# Mutating an antibody Fv against a copper chaperone from Dermatophilus congolensis

A histidine set between the cysteines of a metal-binding motif is the landmark of this site on the copper chaperone from Dermatophilus congolensis. The site runs from that histidine along a helix and onto the neighbouring strand. The binder is an antibody Fv, and every structure and binding effect described here is computed rather than measured.

Target sequence: MNTTDITISGMTCGHCTSAVTSELLEVENISGVDIVLVAGGDSSVKITHEGSLDEGAVRAAVAEAGDYSVSF

Starting Fv: VH: QVHLVQSGAEVKEPGSSVTVSCKASGGLSSNSVISWVRQAPGQGLEWMGGIIRSNGAATSAQRFQGRVTFTADESTTTVYMDLSSLRSDDTAVYYCARSILYTIAEENEELLFPFNSWGQGTLVTVSS VL: EIVMTQSPATLSLSSGERATLSCRASRSVDNYLAWYQQKPGQAPRLLIYDASNRMTGFSARFAGSGSGTEFTLTISSLQSEDSAIYYCQQYEEPPIVTFGQGTKVEIK

Folding the sequences together gives this model.
Amino acid sequence: MNTTDITISGMTCGHCTSAVTSELLEVENISGVDIVLVAGGDSSVKITHEGSLDEGAVRAAVAEAGDYSVSF
Amino acid sequence: QVHLVQSGAEVKEPGSSVTVSCKASGGLSSNSVISWVRQAPGQGLEWMGGIIRSNGAATSAQRFQGRVTFTADESTTTVYMDLSSLRSDDTAVYYCARSILYTIAEENEELLFPFNSWGQGTLVTVSS
Amino acid sequence: EIVMTQSPATLSLSSGERATLSCRASRSVDNYLAWYQQKPGQAPRLLIYDASNRMTGFSARFAGSGSGTEFTLTISSLQSEDSAIYYCQQYEEPPIVTFGQGTKVEIK
């Protein structure tokens, strides 16, 4: 089990965090998502996963949830 | 994705206790909540309570207080539900399920992502 | 405790018909409302979260709507694989949750 910290910018409310979580959990090797929401700013996101994390898959998942910026 | 695997079926006598285990493959994040939901034959879903992985804080539904205990092992991959003073109307399938708890930093509020993973269920039969 | 009341108890429809399931909360739960699908012999499966957000893996035929105290799950063209019991669940006061008693959907 590994964790990777990322930053997601532009989330504004709790529904944004739920949508991002739902999409990230669809990535096969992701088992957990912990978001500390900073509304309208840079929110920290801790991803729990097995093996290596596919950056492209994470970006695709976040894009499904909304128009946010992802920083690794 | 997390997969929840529960211990096998149990047959118990009235007045006894049962322990059902729930093991998570793939690990659990600190903000995961493992809850227990039971379903008597032909009946609906009934929430019993749950435990937060990070700090071991447990909440029980009022009707089970005094009879149910939730614990987690040190590895944080297995959670246990102990139900005591069993009665025939405790016969049910017992499910574990994972939800996710967040806080919104600026508002200090808690939000829940609902049960996105469920164990296969454990049938507990209490003889009448 | 927030009481969730579902109606009808059973919904018997022909394939292709529109199914409408209702869920009422005893007080406002905002949009903190989920729907689960449970087929015989299986664990429940999360279908809708936050009242209207459909989980990946479910057909666009499923739609959730409502807020506050009144919620609806609609299946726009009922298929045989949709035969199941559907439960609503509130999570407005986490970690405490409450389920409705369920609506059984069956094909005539």
């Amino acid at each position: 089990m590994n964790t990777t910290d990322i930053t997601i910018s532009g989330m504004t409310c709790g529904h944004c965090t739920s949508a991002v979580t739902s999409e990230l959990l669809e990535v096969e090797n992701i088992s957990g998502v912990d978001i500390v929401l900073v509304a309208g700013g840079d929110s920290s996101v801790k991803i729990t996963h097995e093996g290596s994390l596919d950056e492209g898959a994470v970006r695709a998942a976040v894009a499904e949830a909304g128009d946010y910026s992802v920083s690794f | 994705q997390v997969h929840l695997v529960q211990s096998g079926a149990e047959v118990k006598e009235p007045g006894s206790s049962v322990t059902v285990s729930c093991k998570a493959s793939g690990g659990l994040s600190s903000n995961s909540v493992i809850s227990w939901v039971r379903q008597a034959p032909g009946q609906g879903l009934e929430w019993m309570g749950g435990i937060i992985r990070s700090n071991g804080a447990a909440t029980s539904a009022q009707r089970f207080q005094g009879r149910v205990t939730f614990t987690a092992d040190e590895s944080t991959t297995t959670v246990y539900m102990d139900l005591s003073s069993l009665r025939s109307d405790d016969t049910a399938v017992y499910y574990c399920a994972r939800s996710i708890l967040y806080t919104i930093a600026e508002e200090n509020e808690e939000l829940l992502f609902p049960f996105n993973s469920w164990g296969q269920g454990t049938l507990v039969t209490v003889s009448s | 405790e927030i009481v969730m009341t579902q109606s009808p108890a059973t919904l018997s429809l022909s394939s292709g018909e529109r199914a409408t399931l209702s869920c009422r909360a005893s007080r406002s739960v905002d949009n903190y409302l989920a729907w689960y699908q449970q087929k015989p012999g299986q664990a429940p499966r999360l279908l809708i979260y936050d009242a209207s957000n459909r989980m990946t893996g479910f057909s666009a035929r499923f739609a959730g709507s409502g807020s506050g105290t009144e919620f609806t799950l609609t299946i726009s063209s009922l298929q045989s694989e949709d035969s199941a019991i559907y439960y609503c669940q509130q999570y407005e006061e986490p970690p405490i949750v409450t389920f409705g008693q369920g609506t059984k959907v069956e094909i005539k």

Numbering is sequential along each chain. Binder residues are marked VH or VL, and unmarked residues belong to the target. Each mutant is built on, and compared with, the best design so far, called the template.

## Mutant 1

Alanine goes in place of both VH Gly26 and VH Ser29, and histidine in place of VL Tyr32. The glycine backbone hydrogen-bonds to Ser31, the serine lies against Gly32, and the tyrosine grazes His15. Computed binding is essentially unaltered, and the template stays.

VH Ala26 packs against Glu50 instead, VH Ala29 still meets Gly32, and VL His32 makes no lasting contact. VH Asn31 loses its hydrogen bond to Asp34. Small side chains seem acceptable along the strand.

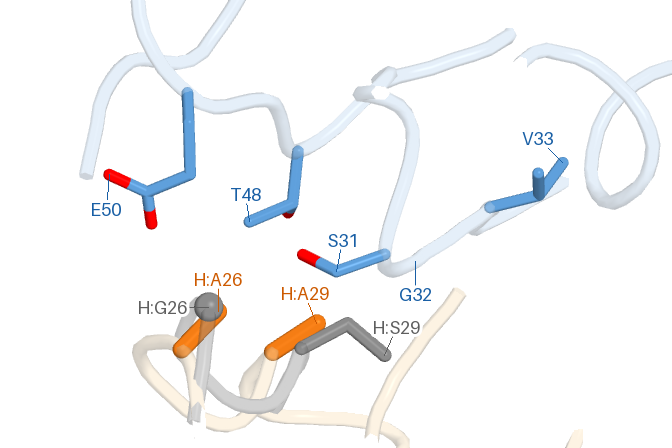
Alanine in place of VH Gly26 and VH Ser29 near Ser31, Gly32 and Glu50, with old side chains gray, new ones orange and target residues blue. These views use one predicted model apiece and draw its polar contacts as dashes; the text follows the consensus of the predictions, so the two can differ.

## Mutant 2

Threonine goes in place of VH Ser30, which brushes Asp34. The complex is likely no different in strength, so the template is kept. Threonine touches Asp34 just as lightly, and its extra methyl group apparently finds little to do.

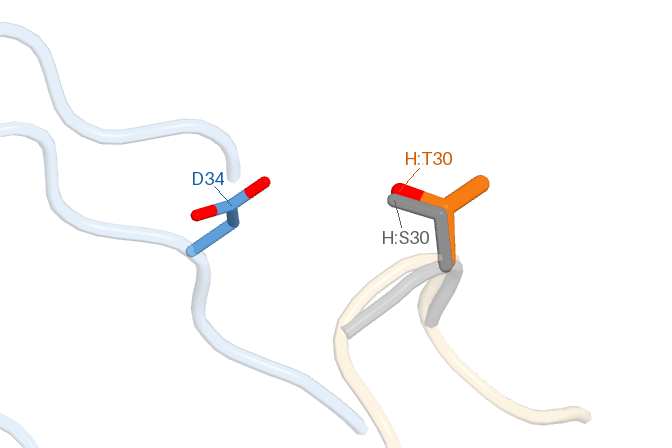
Threonine in place of VH Ser30, beside Asp34.

## Mutant 3

Serine goes in place of VH Phe113, which rests on Ser18, Thr21 and Ser22 of the helix. In silico, this should lower affinity sharply, and the mutation is dropped.

No reliable bound structure emerges. The ring covers a broad patch of short side chains, which serine is probably too small to span.

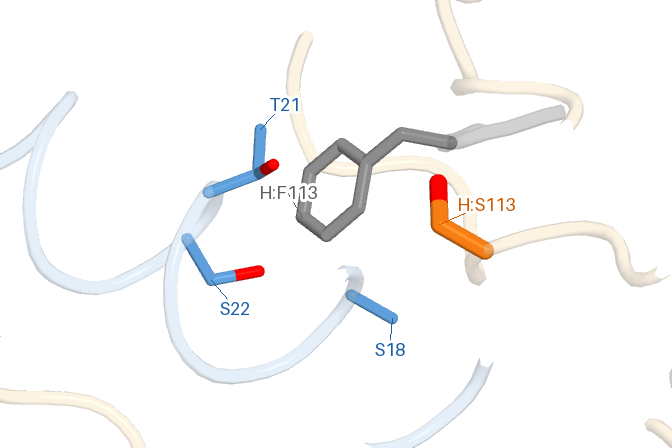
Serine in place of VH Phe113, with Ser18, Thr21 and Ser22.

## Mutant 4

Aspartate goes in place of VH Ser30, at the fringe of Asp34. The predicted outcome is a wash, leaving the template unchanged.

The new residue hydrogen-bonds to Asp34 through the backbone but brings like charges together. VH Ser29 and the VH Asn31 backbone also bond to Asp34, and VH Gln1 to the Leu25 backbone, while VH Asn31 loses its earlier bonds to Val33 and Asp34. These changes may simply cancel.

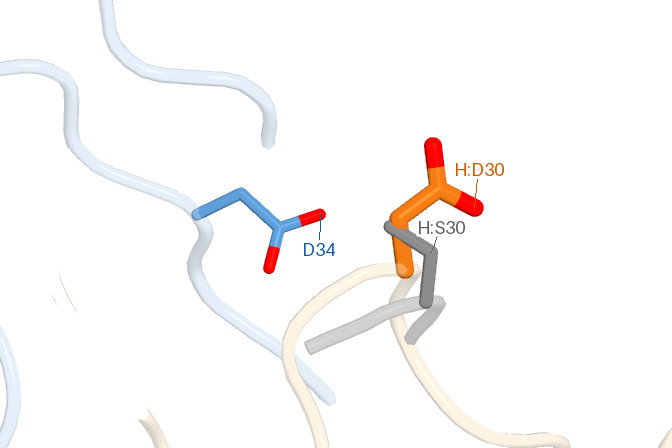
Aspartate in place of VH Ser30, beside Asp34.

## Mutant 5

Leucine goes in place of VH Ile100, which skims Thr21, Leu25 and Val33, and asparagine in place of VL Thr56, which packs against Glu26. Computed binding is much tighter, and this mutant becomes the template.

Both new residues keep their predecessors' contacts, and VH Asn31 loses its hydrogen bond to Asp34. Leucine's different branching may suit the largely nonpolar patch between helix and strand, but the contacts neither explain the gain nor assign it to one mutation.

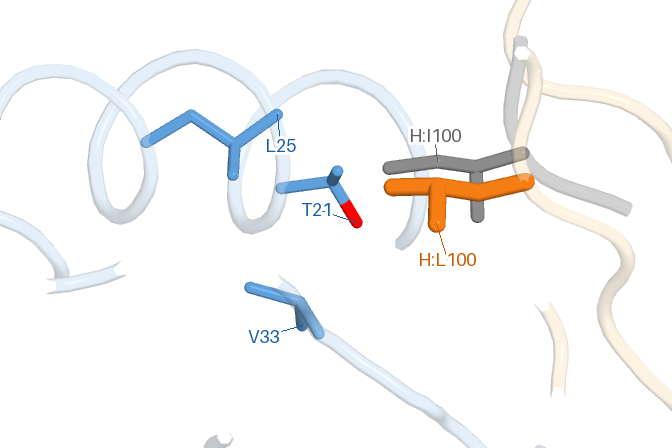
Leucine in place of VH Ile100, with Thr21, Leu25 and Val33.

## Mutant 6

Isoleucine goes in place of VH Leu28, aspartate in place of VH Asn31, and histidine in place of VH Asn116. VH Asn31 hydrogen-bonds to the Val33 backbone and packs against Asp34, while the other two graze Met1 and Leu25, respectively. The complex is likely far looser, and the template stands.

The binding mode becomes uncertain. Aspartate lacks asparagine's hydrogen-bond donor and would put negative charge against Asp34, though either accompanying mutation could contribute.

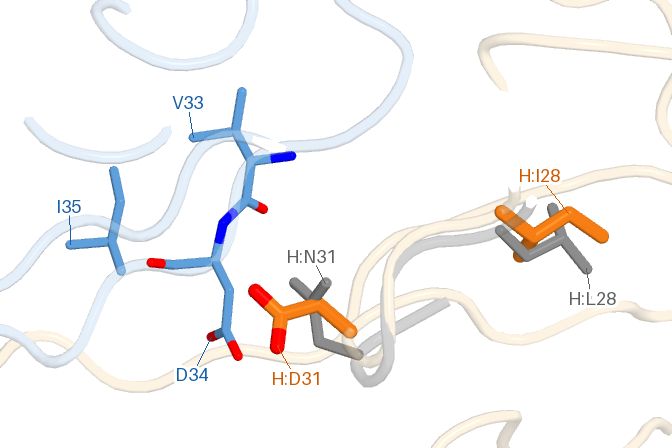
Aspartate in place of VH Asn31 and isoleucine in place of VH Leu28, laid onto the template's pose near Val33, Asp34 and Ile35.

## Mutant 7

Valine goes in place of VH Thr103, whose backbone pairs with those of Ile35 and Leu37. In silico, affinity should hardly move, and threonine is retained.

The pairing with Leu37 survives, that with Ile35 lapses, and VH Tyr102 shifts from Thr21 to hydrogen-bond with Ser18. Valine shares threonine's branched, strand-favoring shape, which may matter more here than the hydroxyl.

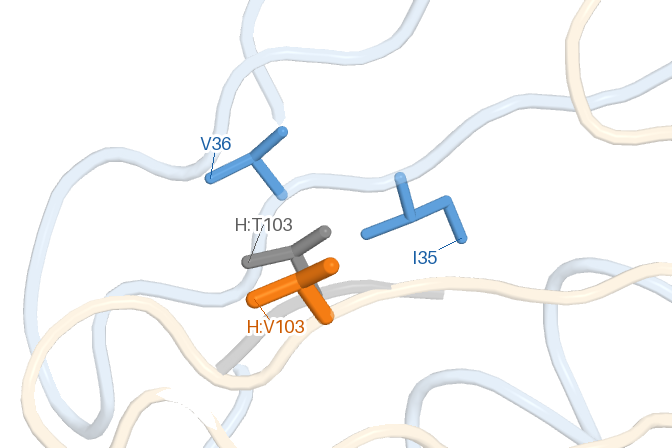
Valine in place of VH Thr103, with Ile35 and Val36.

## Mutant 8

Lysine goes in place of VH Arg98, which hydrogen-bonds to the Ser31 backbone, and tyrosine in place of VH Leu100, which lightly touches Thr21, Leu25 and Val33. The predicted outcome is a heavy loss, and neither is adopted.

The mutant cannot be placed on the target with confidence. Lysine keeps the charge but not arginine's reach and bonding geometry, and tyrosine may crowd the space between helix and strand. Either could be responsible.

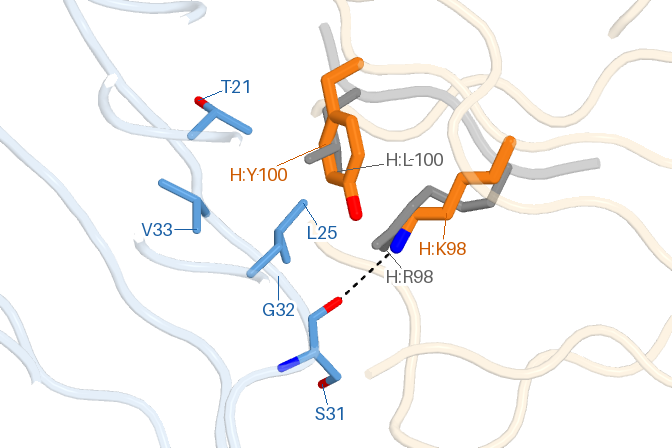
Tyrosine in place of VH Leu100 and lysine in place of VH Arg98, with Thr21, Leu25, Ser31 and Val33.

## Mutant 9

Alanine goes in place of VH Gly27, arginine in place of VH Ser29, and asparagine in place of VH Arg53. The glycine skims Met1 and Ser31, the serine packs against Gly32, and VH Arg53 has no lasting contact. Computed binding is far weaker, so the template remains.

No dependable complex is obtained. Arginine may be too bulky where serine and alanine lie close against the strand, although losing a flexible glycine could also strain the loop.

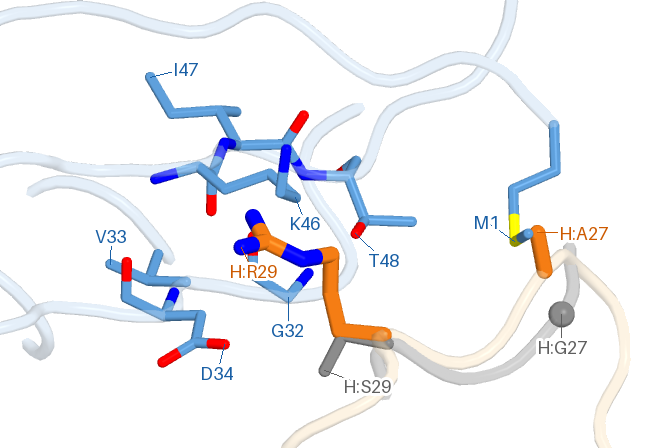
Arginine in place of VH Ser29 and alanine in place of VH Gly27, laid onto the template's pose near Met1, Gly32, Asp34 and Thr48.

## Mutant 10

Arginine again goes in place of VH Ser29, against Gly32, now with valine in place of VH Ile104, which packs against Leu37. The complex is likely much looser, and both mutations are discarded.

The pose is again unresolved. Suspicion falls on the arginine shared with mutant 9, though the shorter valine may also cover Leu37 less well.

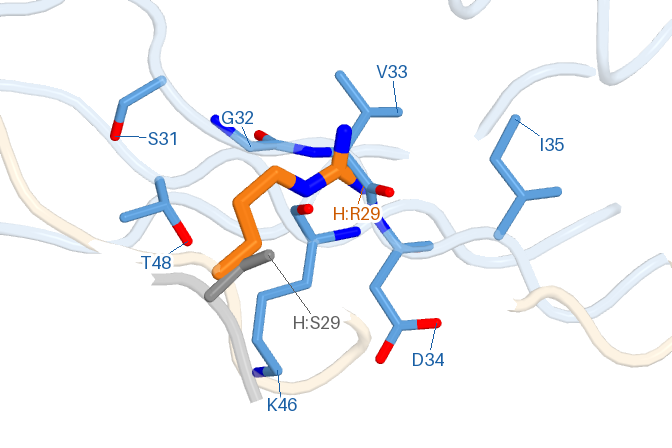
Arginine in place of VH Ser29, laid onto the template's pose near Gly32, Asp34, Lys46 and Thr48.

## Mutant 11

Phenylalanine goes in place of VH Leu111, asparagine in place of VL Tyr49, and leucine in place of VL Asp50. VH Leu111 lies on Gly14, and the tyrosine on Ser18, Ala19 and Ser22. The aspartate packs against His15 and hydrogen-bonds to it and to Ser18. In silico, the combination should lower affinity, and it is set aside.

VH Phe111 still meets Gly14. VL Asn49 hydrogen-bonds to Ser18 but gives up the ring's packing, while VL Leu50 touches Gly14 and His15 without hydrogen bonds. The helix plausibly prefers the original aromatic cover and polar partner, though the effects cannot be separated.

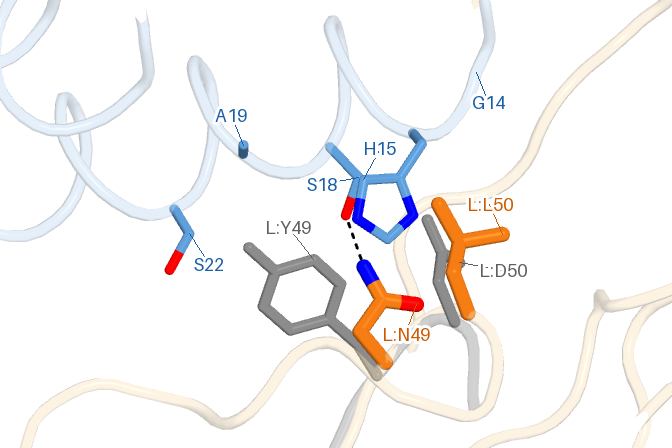
Leucine in place of VL Asp50 and asparagine in place of VL Tyr49, with Gly14, His15, Ser18, Ala19 and Ser22.

## Mutant 12

Phenylalanine goes in place of VH Tyr102, which hydrogen-bonds to Thr21 and packs against it and Ile35. Tyrosine goes in place of VH Ile104, which contacts Leu37. The predicted outcome is about even, and the template holds.

VH Phe102 loses the hydrogen bond but keeps the packing and adds Asp34. VH Tyr104 stays on Leu37 and bonds to the Gly14 backbone, while VL Tyr49 leaves Ala19. The VH Tyr102 hydroxyl looks dispensable, unless the new bond compensates for it.

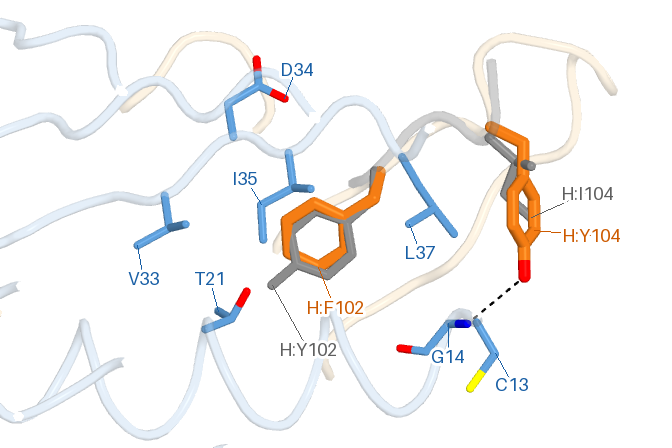
Phenylalanine in place of VH Tyr102 and tyrosine in place of VH Ile104, with Gly14, Thr21, Asp34, Ile35 and Leu37.

## Mutant 13

Tyrosine goes in place of VH Asn31, which engages the Val33 backbone and Asp34, and threonine returns in place of VL Asn56, against Glu26. Computed binding is much weaker, and the template is kept.

VL Thr56 still packs against Glu26. VH Tyr31 loses the Val33 bond but packs against Asp34, which now hydrogen-bonds with VH Ser29 and the backbones of VH Ser30 and VH Tyr31. A large ring may fit poorly here, but the contacts explain little, since mutant 4 loses the same Val33 bond without evident cost.

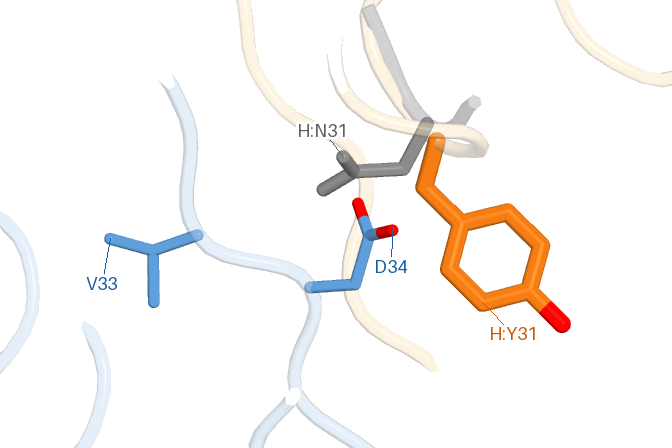
Tyrosine in place of VH Asn31, with Val33 and Asp34.

## Mutant 14

Phenylalanine goes in place of VH Asn31, beside Val33 and Asp34, and asparagine in place of VH Thr103, whose backbone pairs with Ile35 and Leu37. The complex is likely far looser, and neither mutation is carried forward.

No convincing pose is found. A ring at VH position 31 again accompanies a loss, but asparagine, less suited to strands than threonine or valine, could also disturb the backbone pairing.

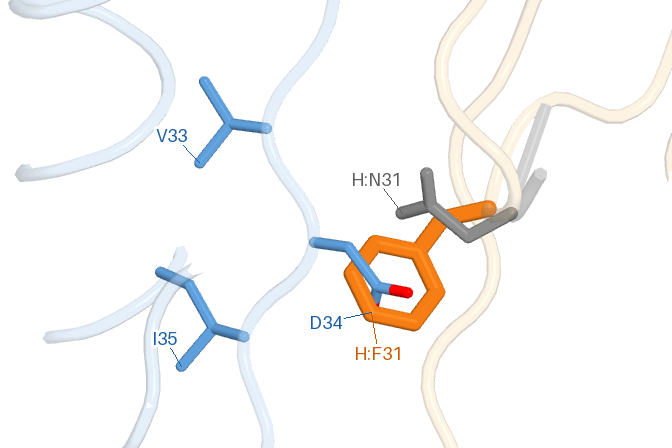
Phenylalanine in place of VH Asn31, laid onto the template's pose near Val33, Asp34 and Ile35.

## Mutant 15

Glycine goes in place of VH Leu111, which packs against Gly14. In silico, this should raise affinity, and the mutant becomes the template.

The glycine makes no steady contact, but its neighbours rearrange. VH Tyr102 leaves Thr21 for Gly14, VH Glu106 reaches Ala39, and VH Phe113 extends onto Leu25. Removing the side chain probably gives the loop room or flexibility to settle more closely.

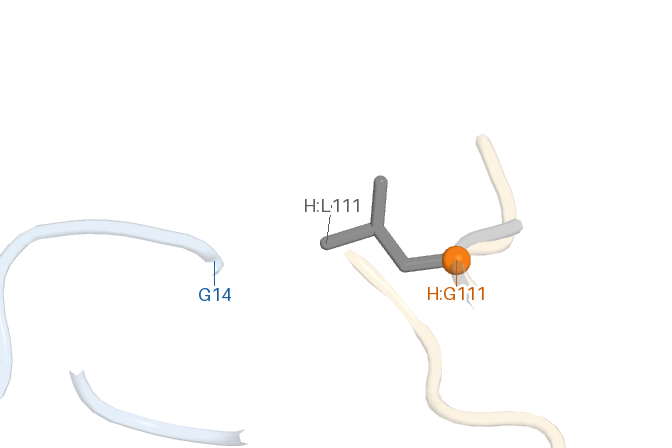
Glycine in place of VH Leu111, near Gly14.

## Mutant 16

Threonine goes in place of VH Ser30 on this template, where the serine still brushes Asp34. The predicted outcome is no appreciable change, and serine stays.

Threonine's contact is equally faint, consistent with a peripheral position. Elsewhere, His15 gains a hydrogen bond from VL Asn53 but loses its contacts with VL Asn31 and its packing with VL Asp50.

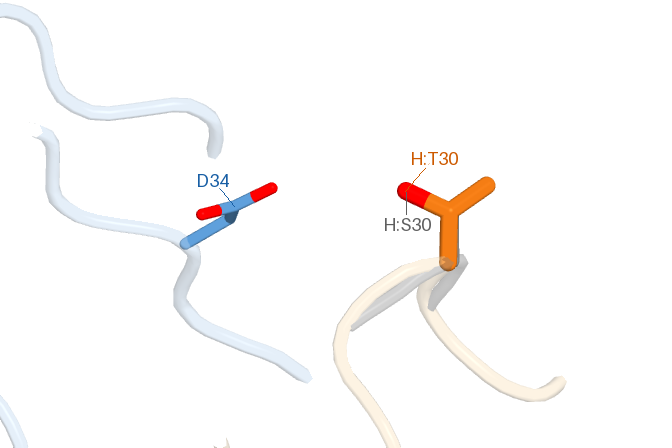
Threonine in place of VH Ser30, next to Asp34.

## Mutant 17

Arginine goes in place of VH Ser29, now only grazing Gly32, Val33 and Thr48. Valine goes in place of VH Tyr102, which packs against Gly14, Thr17 and Ile35. Computed binding is far weaker, and the template is unchanged.

The bound arrangement is left in doubt. Valine probably cannot bridge helix and strand as a ring does, but arginine at VH position 29 accompanies a large loss wherever it appears, so valine's share is unknown.

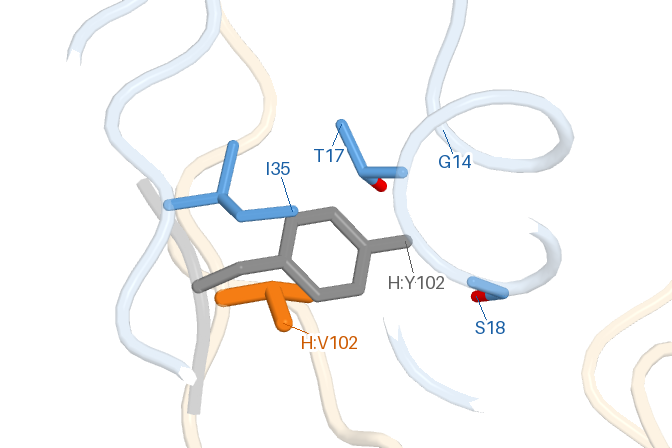
Valine in place of VH Tyr102, laid onto the template's pose near Gly14, Thr17, Ser18 and Ile35.

## Mutant 18

Isoleucine goes in place of VH Ser54, glycine in place of VH Ser99, and threonine in place of VL Asn56. Neither serine steadily touches the target, while the asparagine hydrogen-bonds to Glu23 and packs against Glu26. The complex is likely tighter, and this mutant becomes the template.

The new VH residues make no lasting contact either. VL Thr56 keeps Glu26 but not Glu23, and VL Asn31 lacks a hydrogen bond to His15. The contacts do not account for the gain, which may reflect loop conformation.

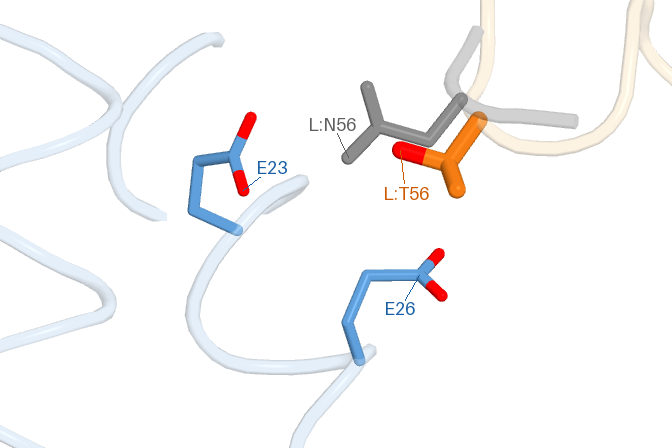
Threonine in place of VL Asn56, with Glu23 and Glu26.

## The resulting design

Mutant 18 is the best design overall, with a confidently modelled interface and predicted binding far stronger than at the start. It differs from the starting Fv by VH Ile54, VH Gly99, VH Leu100 and VH Gly111.

Final Fv: VH: QVHLVQSGAEVKEPGSSVTVSCKASGGLSSNSVISWVRQAPGQGLEWMGGIIRINGAATSAQRFQGRVTFTADESTTTVYMDLSSLRSDDTAVYYCARGLLYTIAEENEEGLFPFNSWGQGTLVTVSS VL: EIVMTQSPATLSLSSGERATLSCRASRSVDNYLAWYQQKPGQAPRLLIYDASNRMTGFSARFAGSGSGTEFTLTISSLQSEDSAIYYCQQYEEPPIVTFGQGTKVEIK

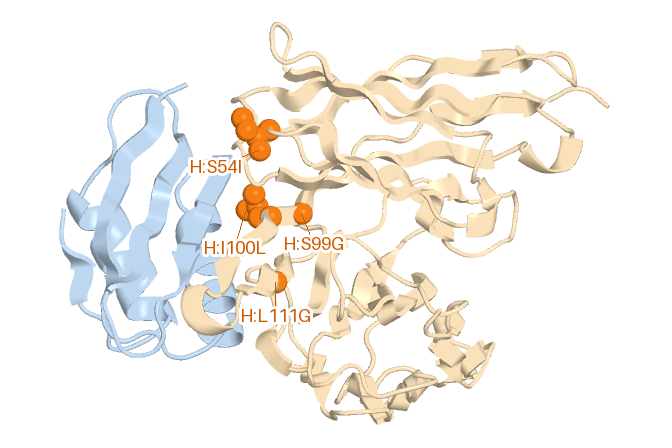
The whole final complex, with the target pale blue, the binder pale orange and side chains that differ from the start as orange spheres.

## What the target asks of a binder

Along the helix, the predictions favor aromatic cover. VH Phe113, spanning Ser18, Thr21, Ser22 and Leu25, has the clearest support. VL Tyr49 lies alongside it, and a ring at VH position 102 reaches across to Ile35. His15 and Ser18 appear to suit a polar partner such as VL Asp50, and Leu25 an aliphatic one such as VH Leu100.

Along the strand, they favor bonding to the target's backbone. VH Gln1 pairs with Glu28 and Ile30, VH Arg98 bonds to Ser31, and VH Asn31 to Val33. VH Thr103 pairs with Ile35 and Leu37, and VH Ala105 with Leu37, which also takes packing from isoleucine or tyrosine at VH position 104. Glycine at VH position 111 seems to help the loop settle, while VH position 30 accepts serine, threonine or aspartate.

The predictions argue most directly against shrinking VH Phe113 to serine. On evidence from combined mutations only, they also disfavor arginine at VH position 29, rings or aspartate at VH position 31, lysine at VH position 98 with tyrosine at VH position 100, and replacing the VL Tyr49 and VL Asp50 pair.